# Reading the interface of a minibinder for a sulfur carrier protein

The starting design is a 93-residue minibinder that lays its β-strands and first helix against a bacterial molybdopterin synthase sulfur carrier subunit.

Target sequence: MAVKVRIPTPLQRLTQGKEEVEGKPGTVIELINDLETKYPGIAERISEGGKVRRFVNVYVNEEDIRFLQAEQTLVKDGDEVSIVPAIAGGK

Starting design: GIRIVGDVVVDESENGVTYYFTLEADYPLSEADYDDDAVDARRLYAATRAAKDLLSERLGVSPSKFDVWPWIKDLRAVVDVKYSGPPVDVDLQ

Here is the predicted structure of the unmutated complex.
Amino acid sequence: MAVKVRIPTPLQRLTQGKEEVEGKPGTVIELINDLETKYPGIAERISEGGKVRRFVNVYVNEEDIRFLQAEQTLVKDGDEVSIVPAIAGGK
Amino acid sequence: GIRIVGDVVVDESENGVTYYFTLEADYPLSEADYDDDAVDARRLYAATRAAKDLLSERLGVSPSKFDVWPWIKDLRAVVDVKYSGPPVDVDLQ
Repeated sequence: MAVKVRIPTPLQRLTQGKEEVEGKPGTVIELINDLETKYPGIAERISEGGKVRRFVNVYVNEEDIRFLQAEQTLVKDGDEVSIVPAIAGGK
Repeated sequence: GIRIVGDVVVDESENGVTYYFTLEADYPLSEADYDDDAVDARRLYAATRAAKDLLSERLGVSPSKFDVWPWIKDLRAVVDVKYSGPPVDVDLQ
């Protein structure tokens, strides 16, 4: 079925302007790889070498995955994943 | 410096325009500085500021009109940008 993934505003160019897209249930890293098959270029902006980038936060149902199983956190149908920057950008 | 790379994507609506584009720093980071969390964070923050300053100066709009996603690709700071507001000329090359 589907996981709802909220896309950071500047990356919405890669998702055809969509703020929210669907991904397949699985681990967080598998979800990111599924998004890459649909929206080329998005995975490298979120992850590197099979890990979420250090300056990117990923939340599953508002819980930071670093307090769960990190990239191996399981995401199921109906879950909401948010991808947000961890660096204070701009003033 | 920092410059626009690739194409600018334009999306027009009743409420204004949205532009998507990417900026890339002219110089790579040194390998000695890459993978140091504090250095990488400062580099990405500096690239974000440089991007917003360049865009504000050349486009004449408030930095609040830009949403940015800084990251590092091949030792270079890269900034993906979304601009939303009145039409501007974003061909800065």

The binder's strands face the target's helix at T9–R13 and reach across to E44 and R45, with the fourth strand making a backbone hydrogen bond to target R53. The binder's helix rests on target loop residues R54, F55 and I87. All structures and outcomes here come from computational prediction, with nothing measured in an experiment. Each trial is compared with the parent sequence, the best design up to that point.

## Trial 1: V9→Y

Binder V9, on the second strand, touches target R13. What does a large aromatic ring do here? Predicted affinity stays about level, and the parent sequence is kept. Tyrosine rests against the same arginine, so its extra surface apparently finds no new partner.

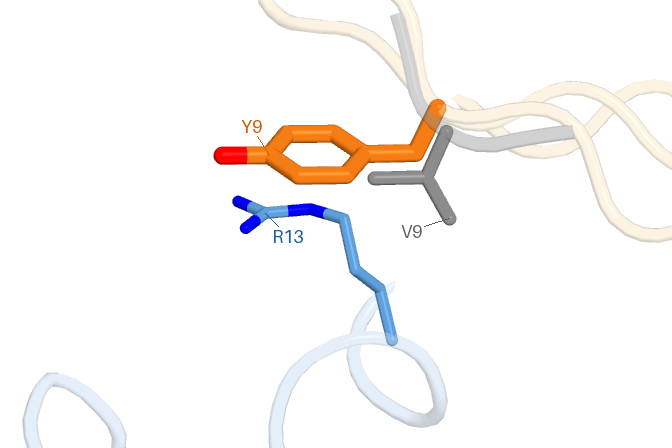
V9→Y beside target R13, with the old side chain gray, the new one orange and target residues blue. Each close-up shows one of several predicted models, with close polar atoms joined by dashes; some don't hold up in repeat predictions, and the text doesn't count them.

## Trial 2: W69→V

Binder W69, on the fourth strand, sits among target P8, P10, L11, V56, V84 and P85 and hydrogen-bonds to the backbone of R45. What happens when it shrinks to valine? The calculation rates the two about equally, and tryptophan stays.

Valine reaches only P10 and P85, but binder S64, V68 and P70 gain contacts with target K91, G89 and I87, respectively. These may offset the lost packing.

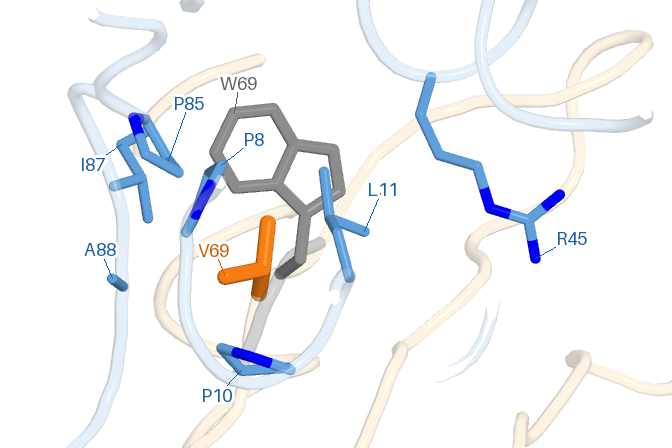
W69→V with target P8, P10, L11, R45, P85, I87 and A88.

## Trial 3: D35→E

Binder loop residue D35 only grazes target R54. Does lengthening the acid by one carbon matter? Expected binding is essentially unchanged, and the substitution is set aside. Glutamate keeps the charge and is just as marginal to the interface.

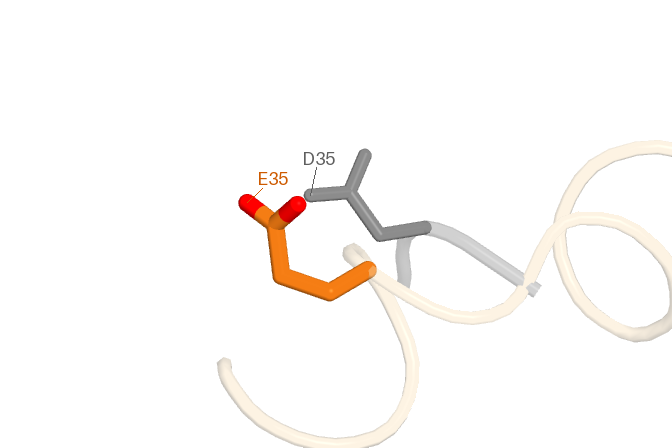
Close-up of D35→E on the binder.

## Trial 4: D80→Y

Binder D80, on the fifth strand, lies against target L11 and R45 and forms salt bridges with R13 and R45. How does tyrosine fare in its place? Predicted affinity falls sharply, so D80 stays. No reliable pose emerges, but a bulky neutral ring is plausibly a poor replacement for a small acid between arginines.

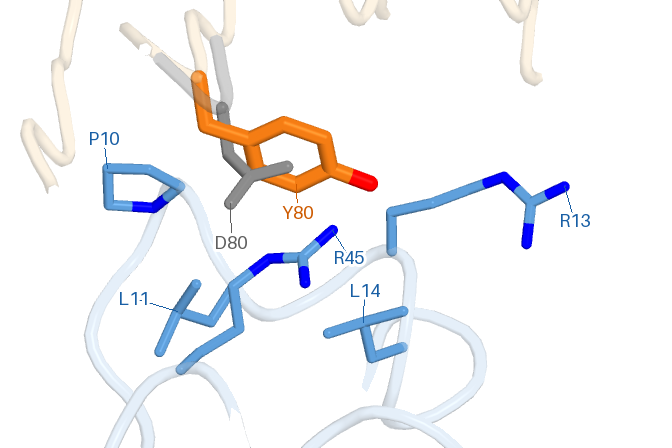
D80→Y with target P10, L11, R13, L14 and R45.

## Trial 5: R49→W, W69→Y and D80→L

On the binder, helix residue R49 sits near the like charge of target K91, W69 covers the hydrophobic patch around target P10, and D80 pairs with target arginines. What comes of removing both charges and changing the ring? The variant is strongly disfavored by the calculation and is dropped.

Its placement on the target is uncertain. Losing D80 is a reasonable suspect after trial 4, although the three effects cannot be separated.

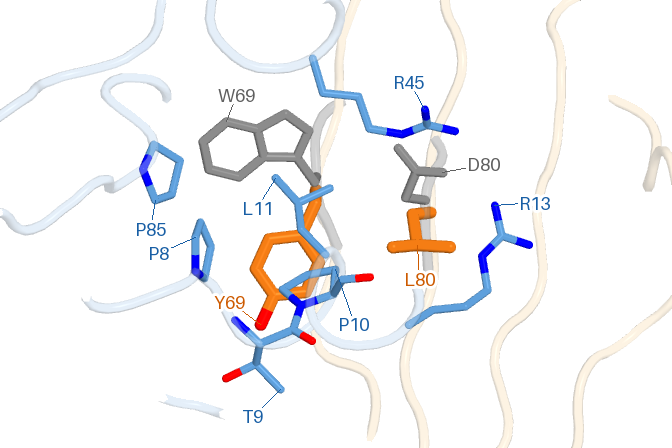
W69→Y and D80→L, laid onto the parent sequence's pose, with target P8–L11, R13, R45 and P85.

## Trial 6: V9→I

Would isoleucine, one carbon larger, alter what binder V9 contributes against target R13? The variant performs about the same in silico, and valine remains. Isoleucine only brushes the arginine. Together with the tyrosine result, this suggests a tolerant position at the rim.

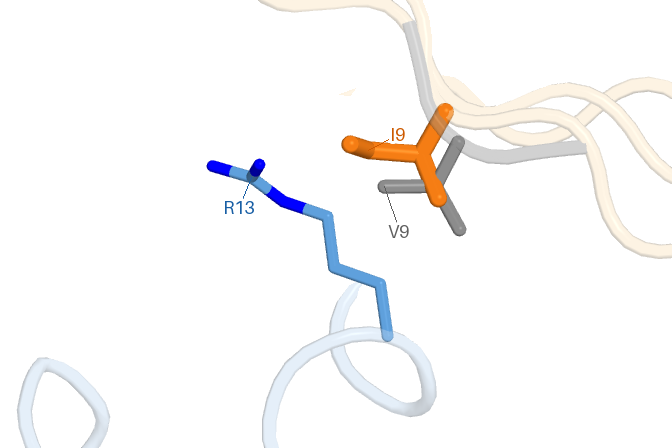
V9→I beside target R13.

## Trial 7: D80→P

Binder D80 bridges target R13 and R45 from within a strand. What does proline do there? This variant is expected to be a much weaker binder and is discarded. It has no dependable pose. Proline can disrupt a strand, but the loss of negative charge, shared with tyrosine and leucine, is the simpler common explanation.

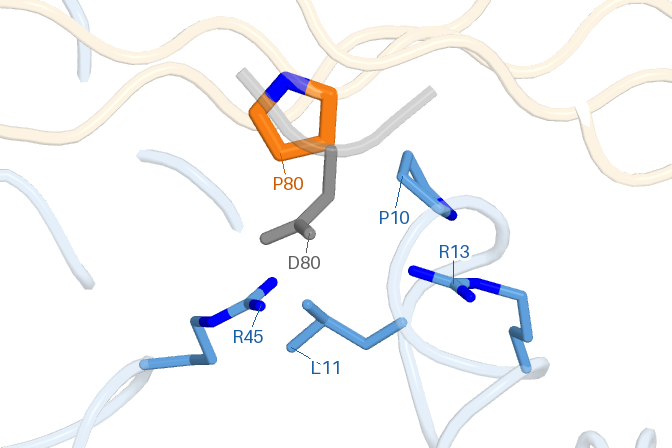
D80→P with target P10, L11, R13 and R45.

## Trial 8: Y34→L

Binder loop residue Y34 hydrogen-bonds to target E48. How does leucine, with no hydroxyl, compare? Predicted affinity hardly moves, and the parent sequence stands. The E48 bond disappears while the leucine backbone bonds to target R54, so the original link may be either minor or compensated.

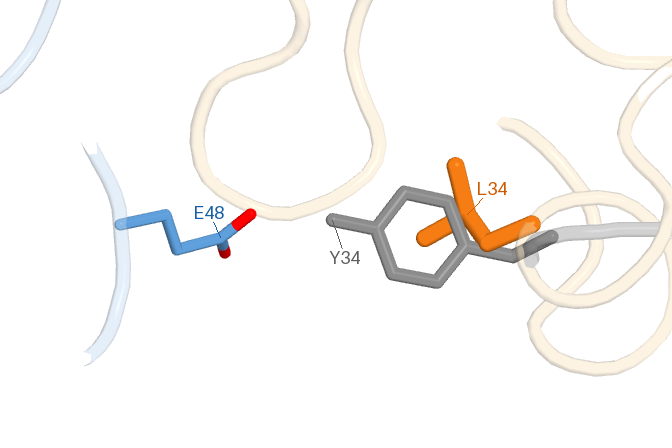
Y34→L beside target E48.

## Trial 9: W69→E

Binder W69 lies among target prolines and aliphatic side chains, with target R45 close by. What if it becomes an acid? The substitution is predicted to destabilize the complex severely and is not kept. The model cannot place this variant with confidence. Burying a charge in that hydrophobic patch probably costs more than a nearby arginine can repay.

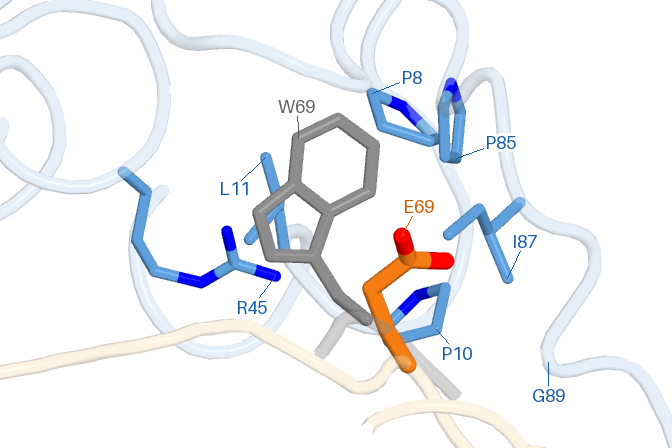
W69→E with target P8, P10, L11, R45, P85, I87 and G89.

## Trial 10: F21→E, D37→L and K82→E

Binder F21 has no steady target contact, D37 forms a salt bridge with target R54, and K82 touches target T9. How do these three changes of charge add up? The variant underperforms in silico, and none is carried forward.

L37 lies against target R54 and F55 without the salt bridge, E82 still touches T9, and E21 stays out of the interface. The lost charge pair may matter, as may an effect of E21 on the binder's fold.

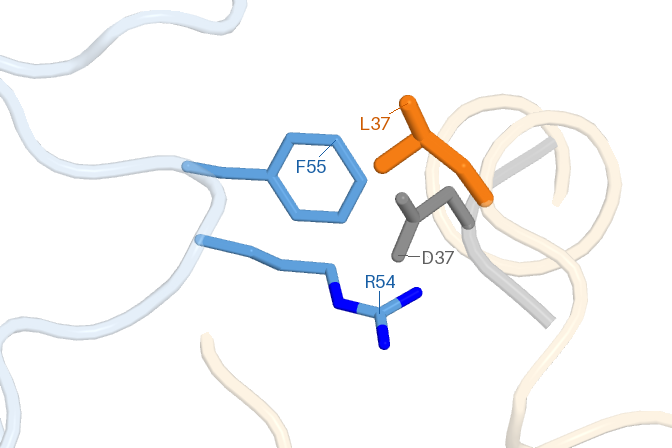
D37→L with target R54 and F55.

## Trial 11: W69→F

Binder W69 offers the target's hydrophobic patch a double ring, and target R45 a hydrogen bond to its backbone. What about a single, wholly nonpolar ring? Predicted affinity rises greatly, and this variant becomes the parent sequence.

F69 gives up the hydrogen bond but nestles against target P8, P10, L11, R45, V56 and P85. Binder Y20, D40 and P70 gain packing against target P10, R54 and I87, respectively. Phenylalanine seems to fill the patch more fully than valine while letting its neighbors settle closer than tryptophan does.

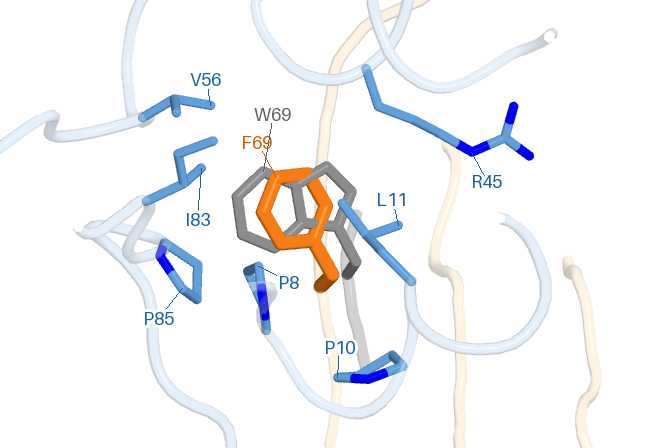
W69→F with target P8, P10, L11, R45, V56, I83 and P85.

## Trial 12: Y20→R, D37→L and D40→S

Binder Y20 now lies against target P10, Q12 and R13, while binder D37 and D40 both form salt bridges with target R54. What follows from replacing all three? The calculation heavily disfavors the combination, leaving the parent sequence in place.

R20 hydrogen-bonds to the target's T9 backbone and still touches Q12 and R13. L37 and S40 both contact target R54 and F55, but neither salt bridge survives. Removing acids near one arginine while adding positive charge near another probably hurts, though no single cause is isolated.

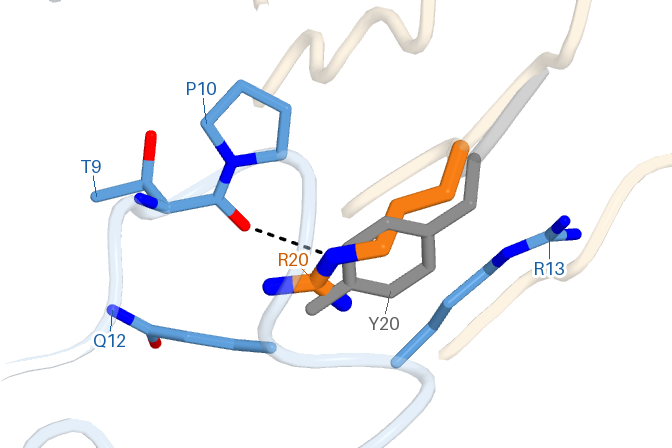
Y20→R with target T9, P10, Q12 and R13.

## Trial 13: Y34→L, F69→V and K82→H

In the parent sequence, Y34 touches target R54, F69 fills the hydrophobic patch, and K82 meets target T9. Where does this trio of substitutions lead? Predicted affinity falls steeply, and the variant is set aside.

L34 has no steady contact, V69 reaches only target P10 and P85, and H82 touches target T9 and P10. Losing the F69 ring is the likeliest cause: valine earlier matched tryptophan, which phenylalanine far surpassed.

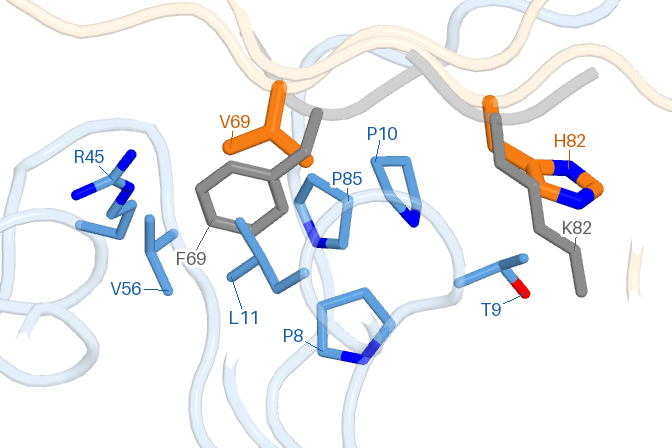
F69→V and K82→H with target P8–L11, R45, V56 and P85.

## Trial 14: L29→I, K52→Q and V81→M

Binder L29 makes no lasting target contact, K52 skims the target's G89–K91 tail, and V81 grazes target P10. Do such peripheral positions make a difference? The variant is expected to be a stronger binder, and all three substitutions enter the parent sequence.

Q52 rests on target G89 and hydrogen-bonds to the G90 backbone, while I29 and M81 add no contacts. Neutral glutamine may also ease repulsion from target K91, but the credit belongs to the group.

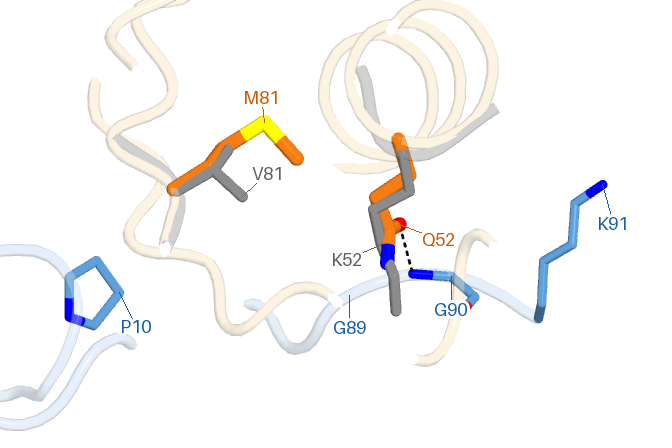
K52→Q and V81→M with target P10, G89, G90 and K91.

## Trial 15: K82→A

Binder K82, on the fifth strand, leans on target T9. What is the effect of trimming it to a methyl group? The substitution is predicted to stabilize the complex and joins the parent sequence.

Alanine still touches T9. Binder V68 gains contact with target A88, while binder D67 loses a hydrogen bond to T9. A short side chain may provide the useful packing without a long, charged one having to be accommodated.

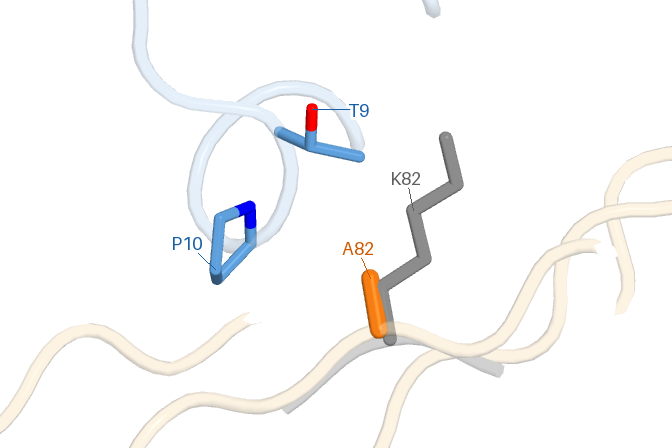
K82→A with target T9 and P10.

## Trial 16: F69→M

Binder F69 contacts target P8, P10, L11, R45, V56, I83 and P85. How does a flexible hydrophobic chain compare with the ring? It underperforms by a wide margin in silico, so F69 is retained. With no trustworthy pose, contacts cannot explain the result, but hydrophobicity alone appears insufficient here.

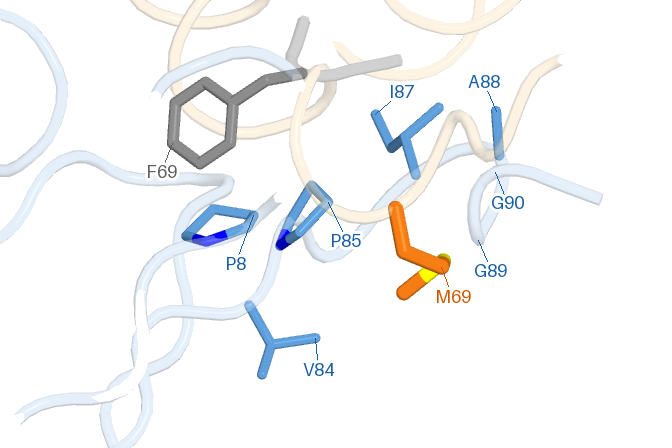
F69→M, laid onto the parent sequence's pose, with target P8, V84, P85 and I87–G90.

## Trial 17: K73→R

Binder K73, on the fourth strand, forms a salt bridge with target E44. Does the kind of positive side chain matter? The calculation shows no real preference, and lysine stays. Arginine makes the same bridge, which suggests that either residue serves.

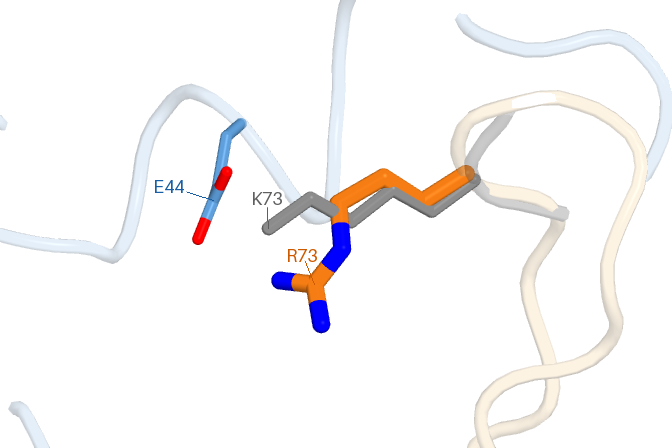
K73→R beside target E44.

## What this target wants from a binder

The best design comes from trial 15 and carries L29→I, K52→Q, W69→F, V81→M and K82→A. It has a confidently modelled interface and is expected to be a much stronger binder than the starting design.

Final design: GIRIVGDVVVDESENGVTYYFTLEADYPISEADYDDDAVDARRLYAATRAAQDLLSERLGVSPSKFDVFPWIKDLRAVVDMAYSGPPVDVDLQ

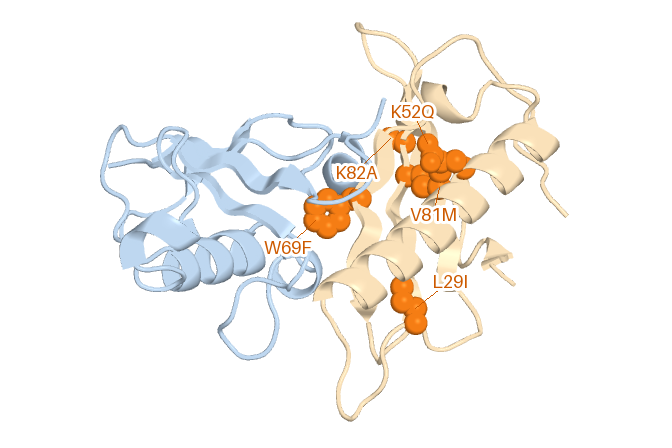
The final complex, with the target pale blue, the binder pale orange and side chains that differ from the start as orange spheres.

The predictions favor phenylalanine at binder position 69, seated in the target patch formed by P8, P10, L11, V56, I83 and P85. Around it, they favor acids facing the target's arginines: D80 against R45 and, on evidence from combined substitutions only, D37 and D40 against R54. Alanine is preferred to lysine at binder position 82, and neutral, polar Q52 may suit the target's tail.

The modelled interface also rests on binder Y20 against target P10, Q12 and R13, binder L44 against target F55 and I87, and binder W71 and I72 beside target R53, though none is varied alone. Lysine or arginine works at binder position 73, and positions 9, 34 and 35 tolerate the single substitutions tried.

The calculations argue most strongly against replacing D80 with the uncharged residues tried, and against glutamate or methionine at position 69, where tryptophan and valine also fall well short of phenylalanine.